# Nanobody design against a Roseobacteraceae nuclear transport factor 2 family protein

Target sequence: MEQRTEVVYRYIRALNESDLNTISDLFSDTVVALDPVGTKRIDGRAALLEFFKNGPFTRSIHAELEGQVRLAGNSAAFAFIAHSDGKEMHIIDVFEFDEHNQIAKLLAYWSNANVVNLD

Starting nanobody (numbered sequentially along the chain, with no antibody scheme): QVQLQESGGGLVQAGGSLRLSCAASGSGVRIRTVTWYRQAPGKQREWVATMYRFGYILYASSVEGRFTLSRDNAKNTVYLQMNSLKPEDTAVYYCNLFQNGKKYWGQGTQVTVSS

This is the structural model for those sequences.
């Protein structure tokens, strides 16, 4: 029973249900998100909610975990495939948690090289 | 293509139990993430529970402690054991499976809980 593993599964469900309330609950007020790393930086929970509302949650998403959630230090790393709009994105996320087990940093690793068109 | 069939619904007295089944069939079926939803007449569909690929399960707070998901991989079937049923559990219950870029739904099974 790992609280941080549960956070990852709640995040995956939130993606699949376009659940902004769960996103708000899981992330620190001062979260920093790099999604993807090297391209886009989002600072703060309010900006992160706008990012989801105006981007990913404007379409149907289905995320499936690949392998186990890996826990180390104050971090969780996990791989998943996100399906949306006839495309398949292969993503690795890293969460860094604060002392309250909220997500303080999100690092999303993907690029166009990791997008597969299904049609 | 994947086909889902729910079964096990019926009429039950409050406090009783039912076991719903969601059987998956079709070529290349892989049960990874399975979700149960329910919908009462005139209401929005409500999330009930999700079983993830490696056996991790999340329940809605309204059913936690009363409902239990399990699976039988040999039969490609997921079960929803519903105990301590209440009238507010009355709904059509649907299972959902995602595979090959597509969501698959069953036809639903009616659960009616009388007071």
């Amino acid at each position: 029973m790992e609280q941080r593993t549960e956070v990852v599964y709640r995040y995956i469900r939130a993606l699949n249900e376009s659940d902004l309330n769960t996103i708000s609950d899981l992330f620190s007020d001062t979260v920093v998100a790099l999604d993807p790393v090297g391209t886009k930086r989002i600072d703060g929970r309010a900006a992160l909610l706008e990012f989801f509302k105006n981007g990913p949650f404007t379409r149907s998403i289905h995320a499936e975990l690949e392998g186990q959630v890996r826990l180390a230090g104050n971090s969780a790393a996990f791989a998943f495939i996100a399906h949306s709009d006839g495309k398949e994105m292969h993503i690795i996320d890293v969460f860094e948690f604060d002392e309250h087990n909220q997500i303080a940093k999100l690092l999303a690793y993907w690029s166009n090289a990791n997008v597969v068109n299904l049609d | 293509q994947v086909q889902l069939q729910e079964s096990g619904g019926g009429l039950v007295q409050a406090g009783g139990s039912l076991r719903l089944s969601c059987a998956a069939s079709g070529s290349g079926v892989r049960i990874r993430t399975v979700t149960w939803y329910r919908q009462a007449p005139g209401k929005q569909r409500e999330w009930v529970a999700t079983m993830y690929r490696f056996g991790y399960i999340l329940y809605a707070s309204s059913v936690e402690g009363r409902f239990t998901l399990s699976r039988d991989n040999a039969k490609n079937t997921v079960y929803l054991q519903m105990n301590s049923l209440k009238p507010e559990d009355t709904a059509v219950y649907y299972c959902n499976l995602f595979q090959n870029g597509k969501k698959y739904w069953g036809q639903g099974t009616q659960v009616t809980v009388s007071s």

All structures and binding effects described here are computed predictions, not laboratory measurements.

## CDR3 and the target's strand histidines

The first variant puts F98→T into CDR3 of the starting nanobody, which serves as the template. F98 rests against two strand residues of the target, H62 and H83. The mutation is predicted to diminish binding sharply, and the template is unchanged. The variant cannot be placed on the target with confidence, so its contacts are unknown. A short threonine probably cannot cover the two histidines as a broad phenyl ring does.

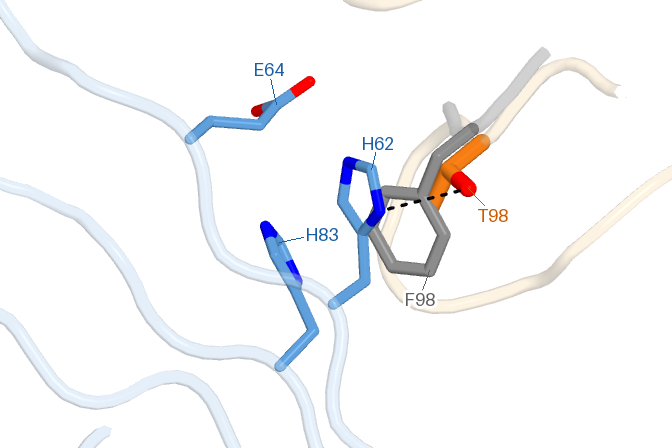
F98→T with target H62, E64 and H83, showing the old side chain in gray, the new one in orange and the target's residues in blue. Here and below, any dashes link polar atoms that lie close in one sampled model; only those that persist from model to model count as bonds in the text.

G101→L adds a side chain further along CDR3, where the glycine only grazes target H83. This is expected to reduce affinity, and G101 stays. No reliable complex emerges, but a plausible reading is that this part of the loop lacks room for a bulky, branched group.

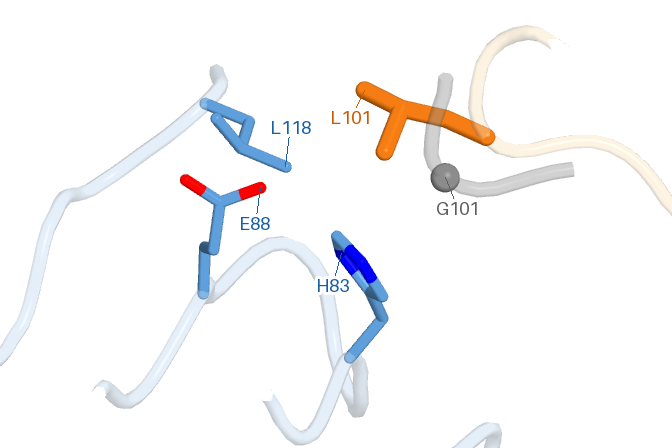
G101→L with target H83, E88 and L118.

## CDR2 and the helical face

In CDR2, L58 lies across the target's helical residues Y9, R10 and R13. The variant L58→F is predicted to diminish binding and is set aside. Its position on the target is uncertain. Both side chains are hydrophobic, so shape is the likely issue: leucine may settle among these long target side chains in a way that a larger, rigid ring cannot.

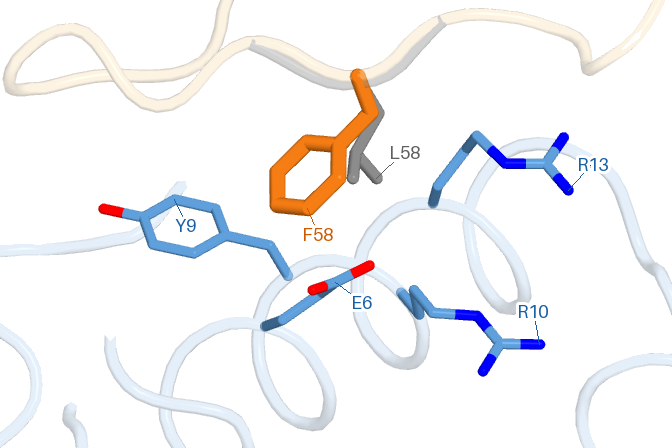
L58→F, overlaid on the earlier design's pose, with target E6, Y9, R10 and R13.

Nearby, the nanobody's Y56 leans on E6 and Y9 of the same helix. With Y56→L, affinity is expected to be reduced, so the template keeps its tyrosine. The modelled arrangement is too doubtful to read contacts from. Leucine has neither a flat ring nor a polar group, and either could matter on a surface formed by a tyrosine and a glutamate.

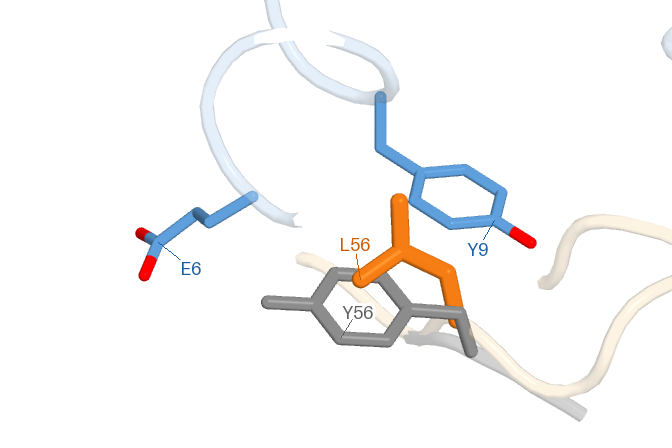
Y56→L, overlaid on the earlier design's pose, with target E6 and Y9.

## The CDR loops along the target's strands and the G67–Q68 loop

G101→A returns to the CDR3 glycine and its faint contact with target H83. Predicted binding is essentially unchanged, and the mutation is not carried forward. The alanine brushes target H83 and L118 without engaging either firmly. Taken with the leucine variant, this suggests that the position has space for a methyl group but gains little from it.

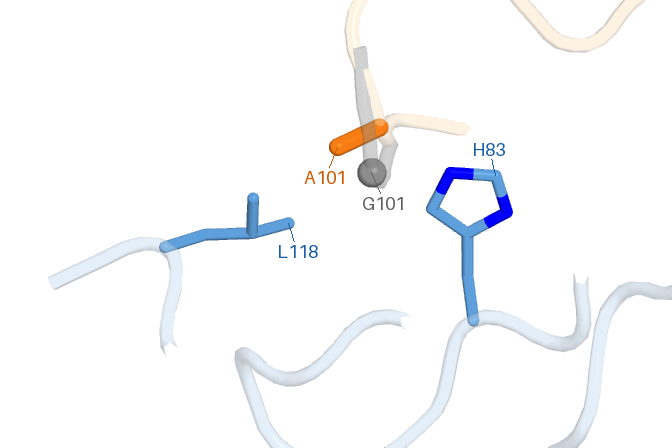
G101→A with target H83 and L118.

F54→N replaces a CDR2 phenylalanine that sits against G67, in a loop of the target. The change is predicted to boost binding, and this variant becomes the template. N54 forms hydrogen bonds with target Y9 and with the backbone of G67. Glycine offers a ring little to lie against but leaves its backbone accessible, so a compact polar residue probably makes better use of this spot, linking the nanobody to both the helix and the loop.

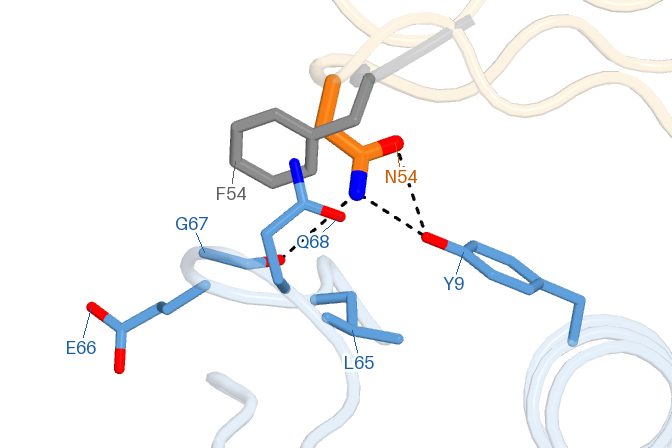
F54→N with target Y9, L65, E66, G67 and Q68.

On this template, T33→D alters a CDR1 threonine that hydrogen-bonds to E64, a strand residue of the target. The mutation is expected to enhance affinity greatly and is carried forward alongside N54. D33 touches and hydrogen-bonds to target H62, while its negative charge lies close to that of E64, which would ordinarily be unfavorable.

The neighbors change too. The nanobody's R32 and R53 both gain salt bridges to target E64, and N54 now contacts target Q68. The benefit may therefore come largely from a local rearrangement in which two arginines take over the glutamate, outweighing the repulsion from the aspartate.

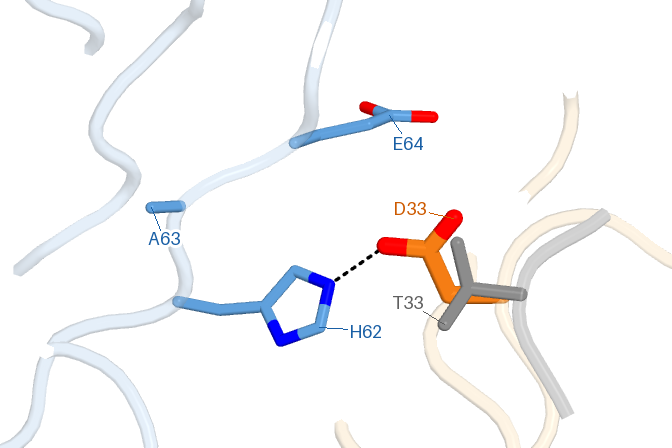
T33→D with target H62, A63 and E64.

## The helical face and the H62 flank

In the template carrying D33 and N54, the nanobody's L58 spans target E6, Y9, R10 and R13. L58→P is predicted to diminish binding severely and is not adopted. Proline keeps only a marginal contact with R13. Elsewhere, D33 loses its hold on target H62 and the nanobody's Y52 loses a hydrogen bond to the backbone of target Y9, while Y56 picks up a contact with target M1. Proline lacks leucine's reach and constrains the backbone, which probably both uncovers the helix and shifts the wider interface.

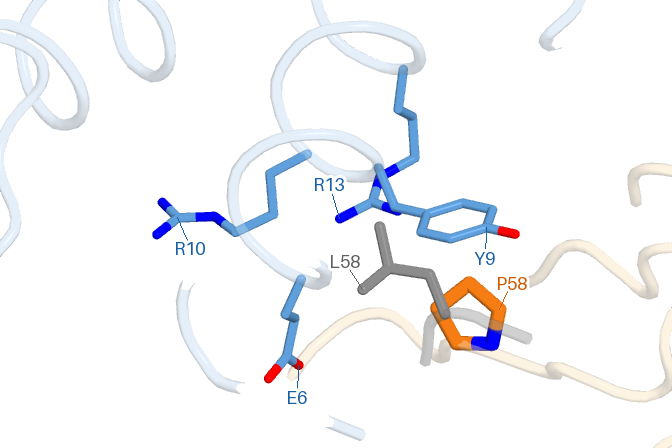
L58→P with target E6, Y9, R10 and R13.

K103→L changes a CDR3 lysine that lies alongside target H62 in the current template. A large reduction in affinity is expected, and the lysine is retained. The prediction does not settle on a dependable binding mode. Leucine could in principle supply a nonpolar contact, so the result suggests that lysine's length, flexibility or positive charge matters here.

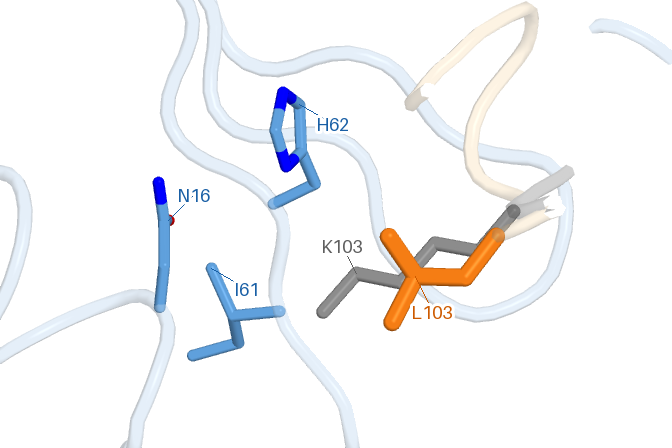
K103→L, overlaid on the earlier design's pose, with target N16, I61 and H62.

Back in CDR2, the template's Y56 now rests on target T5 and Y9. Enlarging the ring with Y56→W is predicted to diminish binding strongly, leaving the template as it is. Where this variant would sit is unclear. Tryptophan is aromatic and can donate a hydrogen bond, but its double ring may be too large for the space beside the helix.

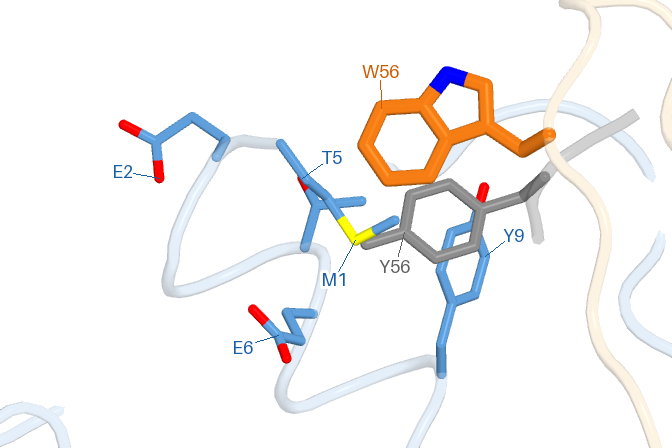
Y56→W with target M1, E2, T5, E6 and Y9.

Y56→F removes only the hydroxyl from the ring that meets target T5 and Y9. It is expected to reduce affinity by a wide margin and is dropped. No trustworthy complex is obtained, and the template's contacts do not explain the loss, since they include no hydrogen bond from Y56. Still, the result hints that a polar group on the ring is important.

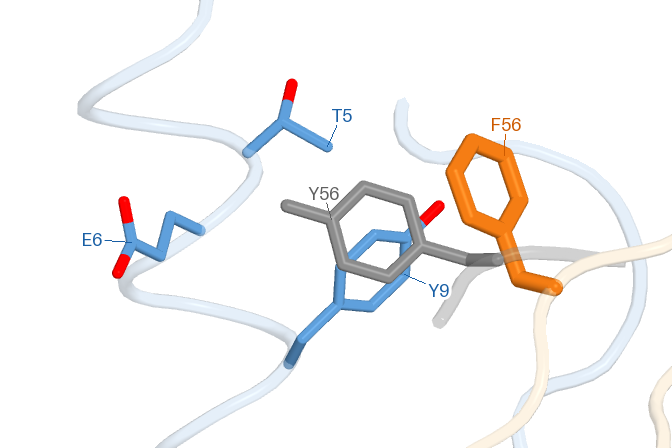
Y56→F with target T5, E6 and Y9.

Y56→N places a short polar amide at the same point of contact with target T5 and Y9. The mutation is predicted to diminish binding steeply, so Y56 remains. This complex is also modelled with low confidence. Polarity alone seems insufficient, perhaps because asparagine has no ring to lay against the target's tyrosine.

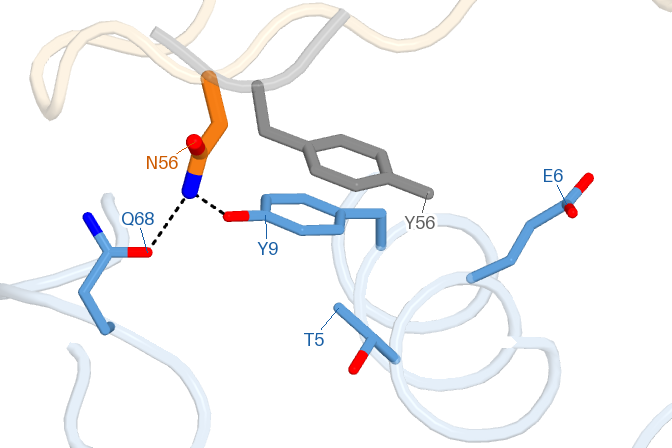
Y56→N with target T5, E6, Y9 and Q68.

With Y56→H, an imidazole replaces the tyrosine ring next to target T5 and Y9. Affinity is expected to stay about level, and the template is kept. H56 preserves the contact with Y9 and hydrogen-bonds to target E6, while the nanobody's Y52 gains a hydrogen bond to the backbone of target R13. The simplest inference from all the variants at position 56 is that it suits a single aromatic ring with a polar group. Tyrosine and histidine meet that description, whereas leucine, tryptophan, phenylalanine and asparagine do not.

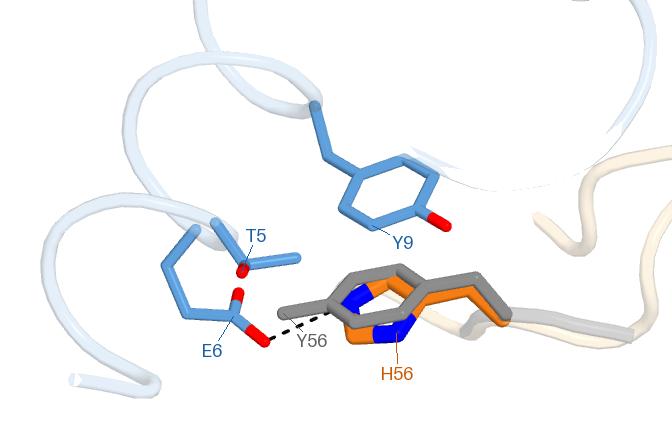
Y56→H with target T5, E6 and Y9.

K103→N substitutes a neutral polar residue for the CDR3 lysine beside target H62. Binding is predicted to be greatly diminished, and the mutation is discarded. The variant has no well-defined placement on the target. Leucine and asparagine are both shorter than lysine and both uncharged, so these variants cannot separate the need for reach from the need for charge.

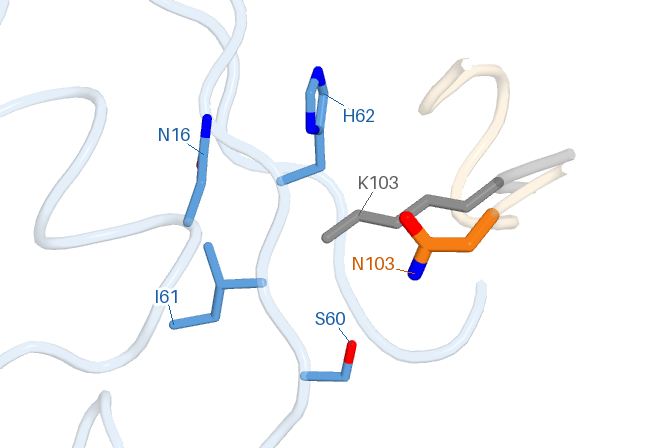
K103→N, overlaid on the earlier design's pose, with target N16, S60, I61 and H62.

## Target E64 and the adjoining loop

R32→E reverses the charge of a CDR1 residue that forms a salt bridge with target E64. This is expected to reduce affinity drastically, and the template keeps R32. Although no convincing complex is available to inspect, electrostatics offers a likely reason. The mutation removes a partner for E64 and adds another acid where the nanobody's D33 already sits close to it.

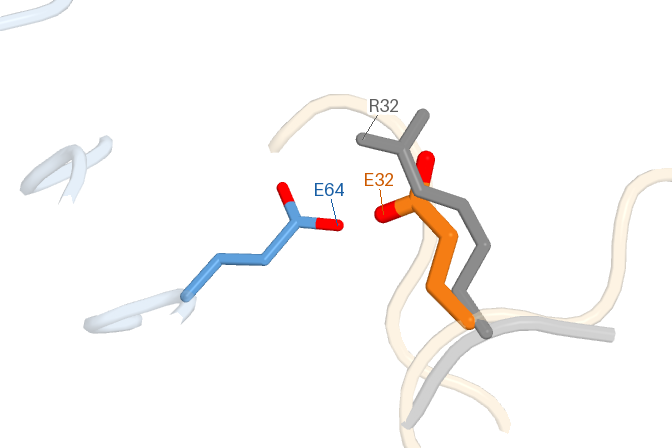
R32→E, overlaid on the earlier design's pose, with target E64.

N54→T revisits the CDR2 asparagine, which hydrogen-bonds to target Y9 and the G67 backbone and also touches Q68. The variant is predicted to boost binding and becomes the template. T54 keeps a hydrogen bond to Y9 and forms another through its own backbone to Q68, and the nanobody's R53 now lies against target E64 as well as pairing with its charge. The smaller threonine may let CDR2 seat more closely against the target's loop.

Some contacts disappear: D33 no longer touches or hydrogen-bonds to target H62, and Y52 loses its bond to the backbone of target Y9. Neither interaction therefore seems essential, which fits the idea that D33 helps mainly through the neighboring arginines.

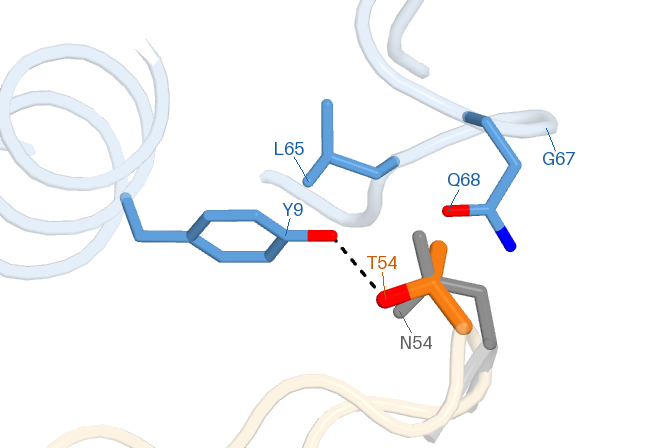
N54→T with target Y9, L65, G67 and Q68.

## The resulting interface

The best design overall carries T33→D/F54→T relative to the starting nanobody. Its interface is modelled with confidence, and the two mutations together are expected to enhance affinity greatly.

Final sequence: QVQLQESGGGLVQAGGSLRLSCAASGSGVRIRDVTWYRQAPGKQREWVATMYRTGYILYASSVEGRFTLSRDNAKNTVYLQMNSLKPEDTAVYYCNLFQNGKKYWGQGTQVTVSS

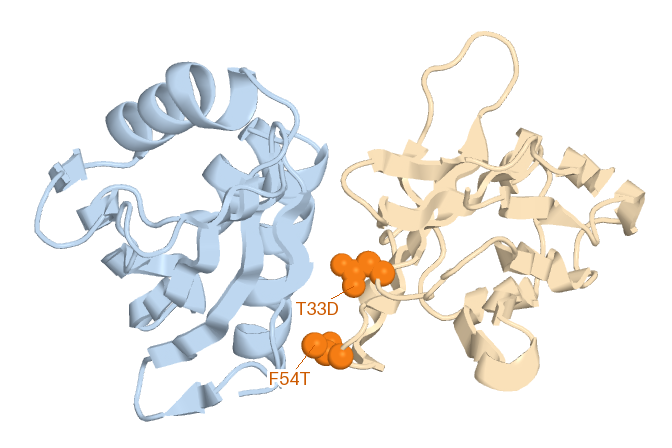
The whole final complex, with the target in pale blue, the nanobody in pale orange and the side chains that differ from the start as orange spheres.

On the target's helical face, the predictions favor close shape matching around Y9. Nanobody position 58 does best with leucine, which covers target E6, Y9, R10 and R13. Position 56 favors tyrosine, with histidine a comparable alternative. Position 54 prefers a small polar residue that can hydrogen-bond to both Y9 and the G67–Q68 loop, threonine ahead of asparagine. The nanobody's Y52 also contacts Y9, while in the framework W47 rests on target R13 and Y37 hydrogen-bonds to target E17. These three were never mutated, so their importance is untested.

Along the target's strands, the predictions favor positive charge facing E64, supplied by the nanobody's R32 and R53, with aspartate at position 33 apparently supporting that arrangement. In CDR3 they favor the ring of F98 against target H62 and H83, glycine or alanine at 101, and lysine at 103, although K103 is not among the final design's main contacts.

The changes predicted to diminish binding, and so to avoid, are an acid at 32, a return to phenylalanine at 54, a nonpolar, oversized or ringless residue at 56, phenylalanine or proline at 58, threonine at 98, a bulky residue such as leucine at 101, and a shorter, neutral side chain at 103.